The starting design was an 86-residue helical minibinder with no reliably predicted position on its target, the addiction module toxin RelE from the Parcubacteria group. All structures here were modelled, so every effect on binding is a prediction rather than a measurement.

Target sequence, possibly one domain of the protein: MLTLDLGKQADRFIQKLPQKHAAQIMRKLLELQTNPYPPDHKLLRGFSYLYSRVDSGEYRIVYMVKSPLIIVRIVGKRNDNEVYKRLKRMDG

Starting binder, the first parent sequence: MVEVDKKFAEFDRYLIDLGLHSLAIKLYKIQGKKGGLDGHKAAAKEAASEEVKKAIKNAKGYSEELKQKGLEARERYIKVVEEASQ

Predicted structure:
């Protein structure tokens, strides 16, 4: 089972959400600890590291696996390009 | 170690279901700082605190049955960490 490393931005974002949405995201993160590449994951191109993403309802989770860690880099709204802009700033 | 990881995940799942996601996040961060059994020793110490116990007991808008299951999962996690530490 991978050890969850919740990045600073992801932590802050989740803590500001309504309980239902925060719980939804946290359940997805628990699933990723044992199955980090579910059928709905996608690899992200154009970054220095190989990031993966999954969606949970209206939210998008960007993470990378560095065994024994699963590192959650960004959580944001699925339809908000700010997720990718923020990831680009963190990548460089 | 499989049993400790399992009891930790079970406990955190109850915390999430009780609307205590900030507490679940805190425990994951504590456990993950060192990882392995050392991480679980630190997370179990936090789980054993009166603050965590009161947070579960006082979870607003949740059934007494769910709160009791959360308290039981807390105790099972603490116990399995203690046993693994001997």
């Amino acid at each position: 089972m991978l050890t969850l490393d919740l990045g600073k931005q992801a932590d802050r974002f989740i803590q500001k959400l309504p309980q239902k949405h925060a719980a939804q995201i946290m359940r997805k993160l628990l699933e990723l600890q044992t199955n980090p590449y579910p059928p709905d994951h996608k690899l992200l191109r154009g970054f220095s590291y190989l990031y993966s993403r999954v969606d949970s309802g209206e939210y998008r989770i960007v993470y990378m696996v560095k065994s024994p860690l699963i590192i959650v880099r960004i959580v944001g709204k699925r339809n908000d390009n700010e997720v990718y802009k923020r990831l680009k700033r963190m990548d460089g | 170690m499989v049993e400790v990881d399992k009891k930790f995940a079970e406990f955190d799942r109850y915390l999430i279901d009780l609307g205590l996601h900030s507490l679940a996040i805190k425990l994951y961060k504590i456990q993950g700082k060192k990882g392995g059994l050392d991480g679980h020793k630190a997370a179990a110490k936090e789980a054993a605190s009166e603050e965590v116990k009161k947070a579960i007991k006082n979870a607003k808008g949740y059934s007494e049955e769910l709160k009791q299951k959360g308290l039981e999962a807390r105790e099972r996690y603490i116990k399995v960490v203690e046993e693994a530490s001997q």

Step 1 made the binder edits I16Q in helix 1 and K29R in helix 2, where neither old residue had assignable contacts. The variant was a poorer predicted binder than the parent sequence. Its placement was also uncertain, leaving no structural explanation.

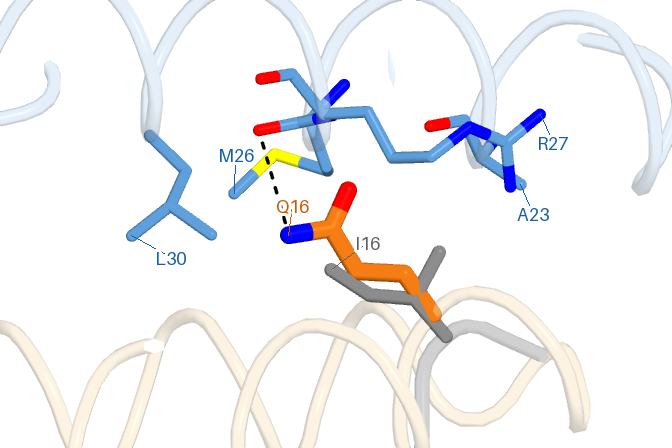
I16Q with target Ala23, Met26, Arg27 and Leu30, showing the old side chain in gray, the new in orange and the target residues in blue. In every panel, a dashed line is a polar contact in that particular model; the description keeps to bonds found in a majority of the models.

Step 2 combined D5W in helix 1, G19N in the following loop and I25M in helix 2, again without known partners. A poorer predicted binder resulted, and it still lacked a dependable position on the target.

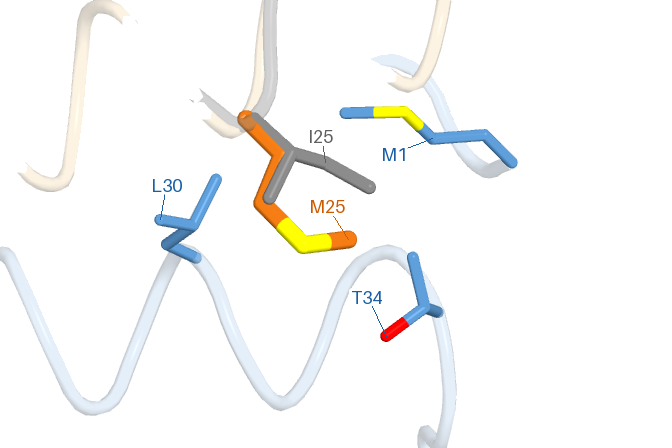
I25M with target Met1, Leu30 and Thr34, the old binder overlaid on the new pose.

In step 3, the same unplaced parent sequence received D5V, plus H21E and G32S in helix 2. This too was a poorer predicted binder, modelled too uncertainly to blame any contact.

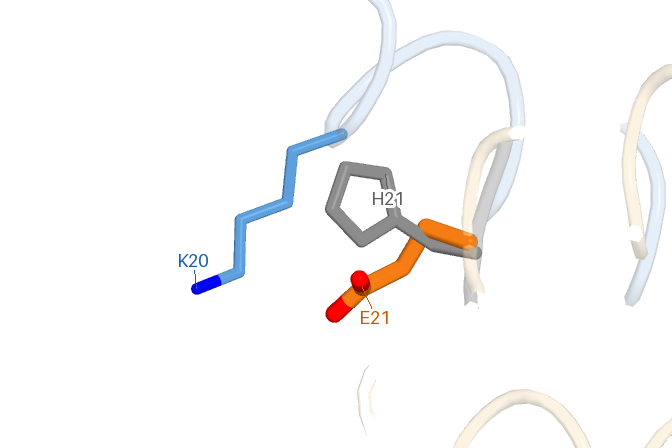
H21E with target Lys20, the old binder overlaid on the new pose.

Step 4 brought V2E in helix 1, Y28W in helix 2 and A55R in helix 4, all at positions without established contacts. The variant was a far better predicted binder and became the parent sequence. It had a defined pose, with binder Trp28 against target Leu4, Leu6, Met26, Leu29 and Leu30, while binder Glu2 and Arg55 made no consistent contact. The large indole plausibly anchored the binder on this hydrophobic patch, though the edit was not tested alone.

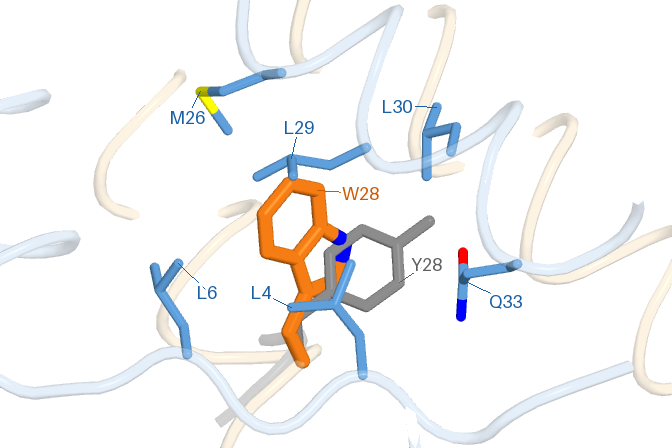
Y28W with target Leu4, Leu6, Met26, Leu29, Leu30 and Gln33.

Step 5 tried D5I, I16L and S22E. Binder Asp5 had rested on target Met1, Ile16 had covered target Ala23, Met26, Arg27 and Leu30, and Ser22 had grazed target Gln15. The result was a much poorer predicted binder. Ile5 added target Thr3 and binder Glu2 engaged target Met1, but Leu16 lost target Leu30 and Glu22 found no partner. Binder His21 and Ile25 also lost hydrophobic contacts, so leucine's different branching may have disturbed the surrounding fit.

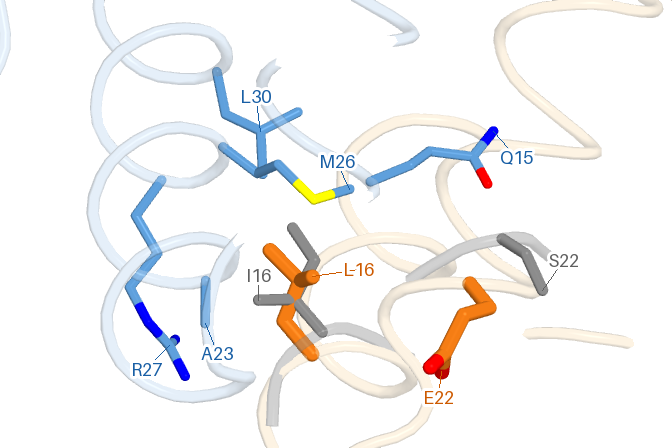
I16L and S22E with target Gln15, Ala23, Met26, Arg27 and Leu30.

Step 6 edited helix 2 with H21F, Q31T and G32H. Binder His21 had lain against target Gln19, Ala22, Ala23 and Met26, while Gln31 and Gly32 had brushed target Thr3. This made a far poorer predicted binder. Phe21 kept the same partners, Thr31 had none, and His32 reached target Thr3, Asp5 and Leu69. Binder Ile16 lost target Arg27, but the contacts hardly explained so large a decline.

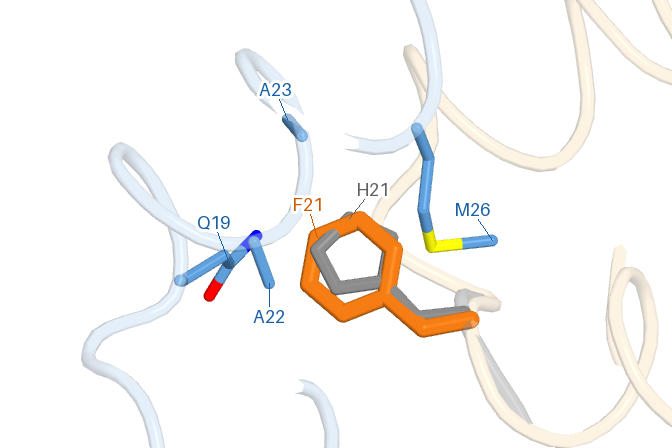
H21F with target Gln19, Ala22, Ala23 and Met26.

Step 7 applied I16V, H21W and W28L to binder residues that had all touched target Met26. The variant was a much poorer predicted binder. Val16 kept only target Ala23 and Met26, Leu28 kept only target Leu4 and Leu30, and Trp21 traded target Ala23 and Met26 for Ile14 and Gln15. Thinner coverage of the central hydrophobic surface was a likely cause.

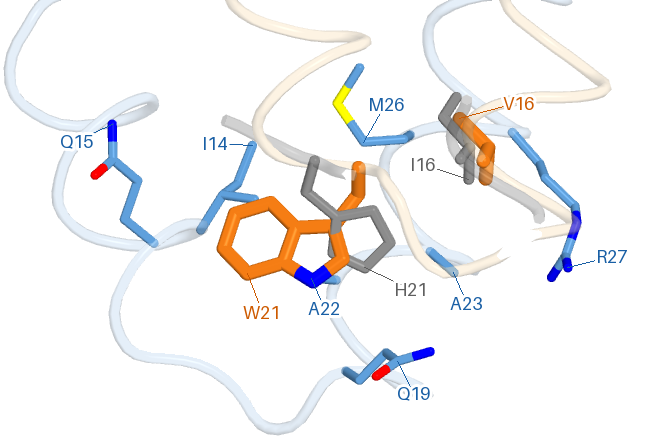
H21W and I16V with target Ile14, Gln15, Gln19, Ala22, Ala23, Met26 and Arg27.

Step 8 joined H21Y and W28L, whose old residues flanked target Met26, with K33R at a helix 2 position lacking a regular partner. A far poorer predicted binder emerged. The pose moved, leaving Tyr21 on target Gln19, Lys20 and Ala23, and Leu28 on target Leu4, Met26 and Leu30. Binder Ile16 lost target Leu30 and binder Ile25 lost target Leu6, suggesting that the disruption spread beyond the edits.

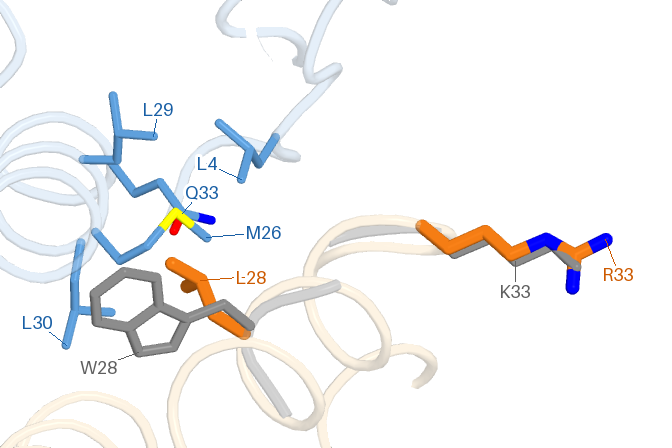
W28L and K33R with target Leu4, Met26, Leu29, Leu30 and Gln33, the old binder overlaid on the new pose.

Step 9 introduced D5G, R13S and K29R. Binder Asp5 had touched target Met1, Arg13 in helix 1 had met target Leu30 near the like-charged Arg27, and Lys29 had formed a salt bridge with target Asp11. It was a much poorer predicted binder. Arg29 preserved the bridge, but Gly5 and Ser13 scarcely reached their partners, and binder Asp12 lost target Leu30. Reduced packing and glycine's low helix propensity may have outweighed any relief from charge repulsion.

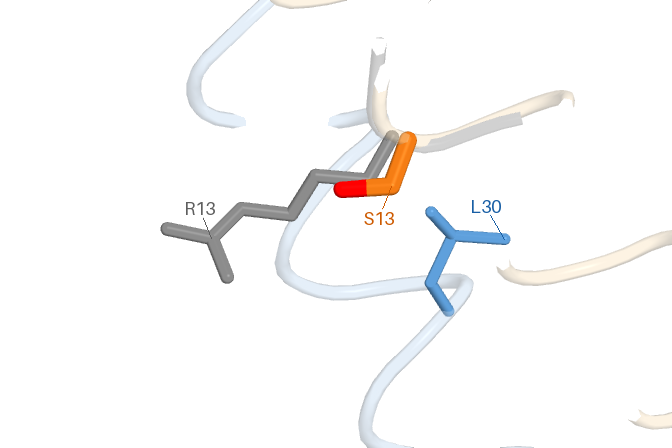
R13S with target Leu30.

Step 10 paired H21L with W28S, replacing the histidine beside target Ala22 and the tryptophan on the leucine-rich patch. The pair gave a far poorer predicted binder. Leu21 retained target Gln19, Ala22 and Ala23 but lost Met26, and Ser28 only skimmed target Leu4. Small, polar serine probably left the patch uncovered.

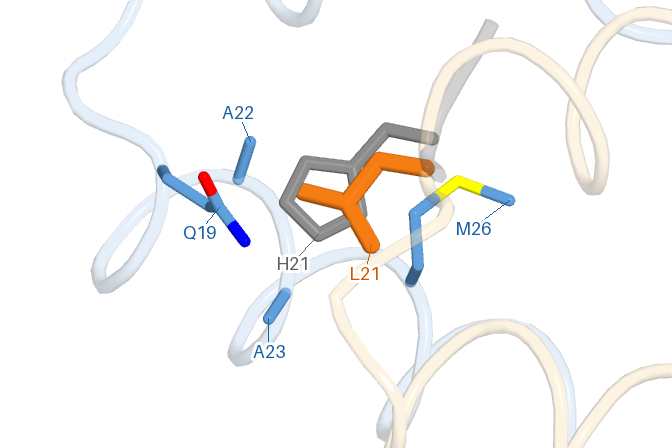
H21L with target Gln19, Ala22, Ala23 and Met26.

Step 11 made I16V, H21Y and Y62M. Binder Ile16 and His21 had shared target Ala23 and Met26, and loop residue Tyr62 had hydrogen-bonded to target Gln19. The variant was a much poorer predicted binder. It could no longer be placed reliably, so the contribution of each edit remained unclear.

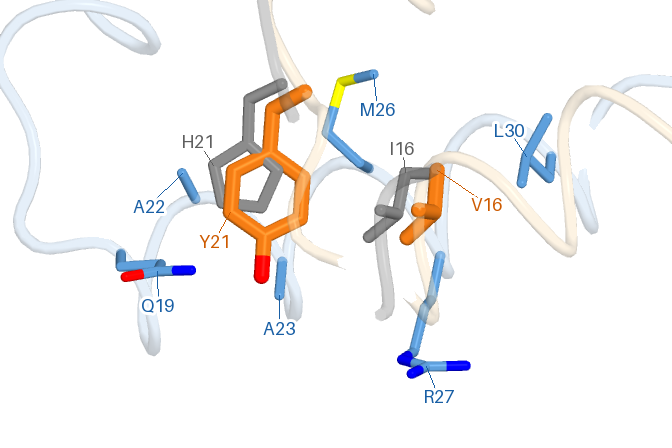
H21Y and I16V with target Gln19, Ala22, Ala23, Met26, Arg27 and Leu30.

Step 12 tested L18F and I25K. Binder Leu18 in helix 1 had no lasting contact, whereas Ile25 had sat against target Leu6, Gln15 and Met26. This was a poorer predicted binder. Phe18 grazed target Gln19, and Lys25 exchanged the isoleucine's packing for a salt bridge to target Asp11. Binder Lys29 lost its own bridge and binder Tyr62 its hydrogen bond, so the new charge pair apparently displaced an existing one at the cost of packing.

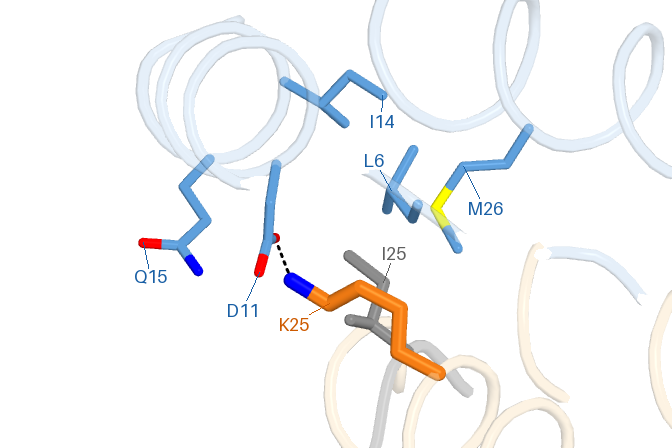
I25K with target Leu6, Asp11, Ile14, Gln15 and Met26.

Step 13 combined D12L and S22K, where binder Asp12 in helix 1 had contacted target Leu30 and Ser22 had brushed target Gln15. A better predicted binder resulted and became the parent sequence. Both new residues kept those contacts. Binder Trp28 gained a hydrogen bond to target Gln33, although it and binder Ile25 lost target Leu6. Leucine plausibly suited a hydrophobic neighbour better than aspartate had, but the edits were not separated.

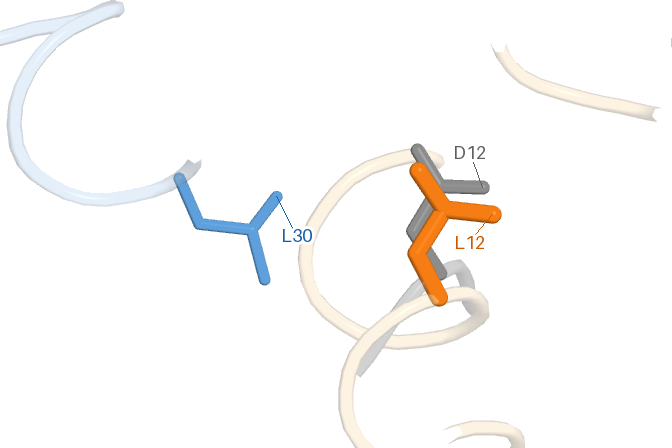
D12L with target Leu30.

Step 14 applied H21Y, W28L and Y62M. Binder His21 had touched target Gln19, Ala22 and Met26, Trp28 had spanned the hydrophobic patch and target Gln33, and Tyr62 had just reached target Gln19. The variant was a far poorer predicted binder. Tyr21 kept target Gln19 and Ala22, Leu28 kept only target Leu4 and Leu30, and Met62 had no partner. Withdrawal from target Met26 and Gln33 may have contributed.

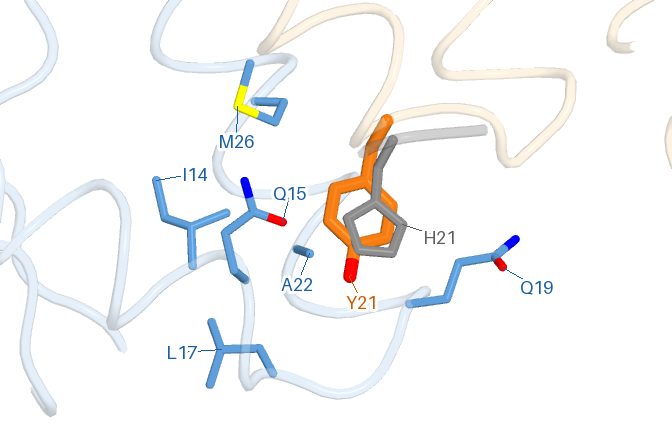
H21Y with target Ile14, Gln15, Leu17, Gln19, Ala22 and Met26.

Step 15 brought G19L, K29R and G32H. Binder Gly19 had skimmed target Gln19, Lys29 had paired with target Asp11, and Gly32 had grazed target Thr3 and Leu4. It was about as good a predicted binder as the parent sequence, which was retained. Leu19 settled on target Gln19, Arg29 kept the bridge and hydrogen-bonded to the target Leu6 backbone, and His32 met target Thr3 and Asp5. Losses elsewhere, including binder Ile16's contact with target Arg27, may have offset these additions.

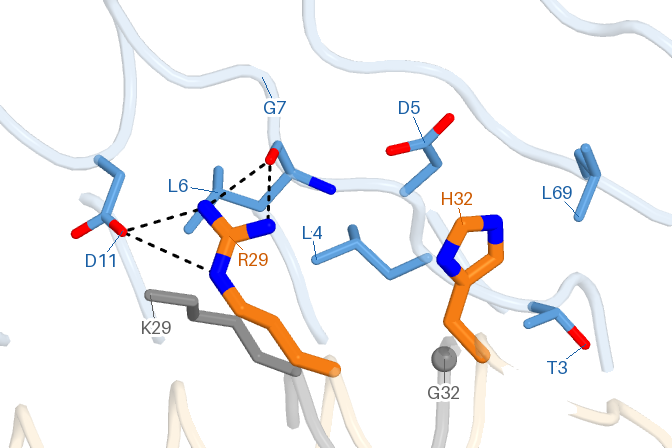
K29R and G32H with target Thr3, Leu4, Asp5, Leu6, Gly7, Asp11 and Leu69.

Step 16 made D5E, W28I and G32R. Binder Asp5 had touched target Met1, Trp28 had covered target Leu4, Met26, Leu29, Leu30 and Gln33, and Gly32 had brushed target Thr3 and Leu4. This was a better predicted binder, and the edits were carried forward. Glu5 added a hydrogen bond to target Thr3, Ile28 lay on target Leu4 and Leu6, and Arg32 reached target Leu4, Asp5 and Leu69. Binder Glu2 and Ala9 engaged target Met1, while binder His21 lost target Met26. A broader hold on the target's N-terminal strand likely compensated for the missing indole, though no single edit could be credited.

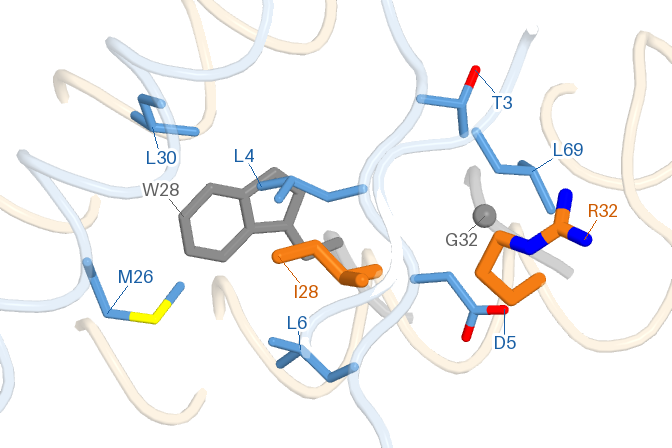
W28I and G32R with target Thr3, Leu4, Asp5, Leu6, Met26, Leu30 and Leu69.

The step 16 variant ranked highest overall and was a far better predicted binder than the start, with a confidently modelled interface. It carried V2E, D5E, D12L, S22K, Y28I, G32R and A55R.

Final sequence: MEEVEKKFAEFLRYLIDLGLHKLAIKLIKIQRKKGGLDGHKAAAKEAASEEVKKRIKNAKGYSEELKQKGLEARERYIKVVEEASQ

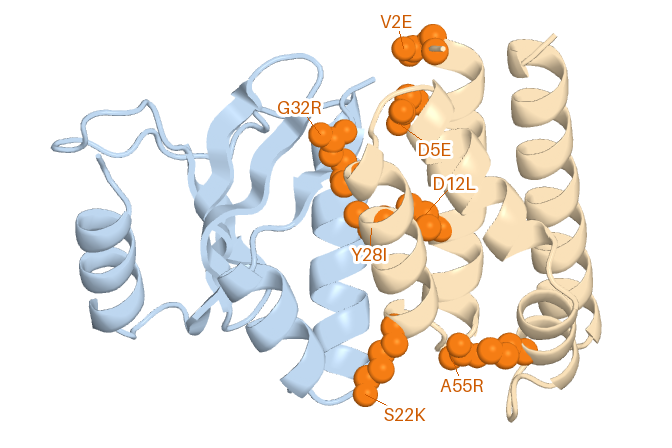
The whole final complex, with the target pale blue, the binder pale orange and side chains that differ from the start as orange spheres.

The predictions favored hydrophobic coverage of the target's helical face and adjoining strand: binder Leu12 on target Leu30, Ile16 on target Ala23, Met26, Arg27 and Leu30, and Ile25 on target Leu6, Ile14 and Met26. Binder position 28 suited tryptophan, or isoleucine when accompanied by the long, charged Glu5 and Arg32 reaching the target's N-terminal strand. Around this core, the models favored polar partners, with binder Asp17 and Lys29 forming salt bridges to target Arg27 and Asp11 respectively, binder His21 and Tyr62 meeting target Gln19, and binder Glu2 bonding to the target Met1 backbone.

The predictions disfavored every variant that replaced binder Ile16, His21 or Ile25, even conservatively, as well as those with leucine or serine at position 28 or with positions 5 and 13 shortened together. Because these edits always came in groups, their individual costs remained uncertain. On balance, the models favored preserving the central fit while extending contact along the target's N-terminal strand.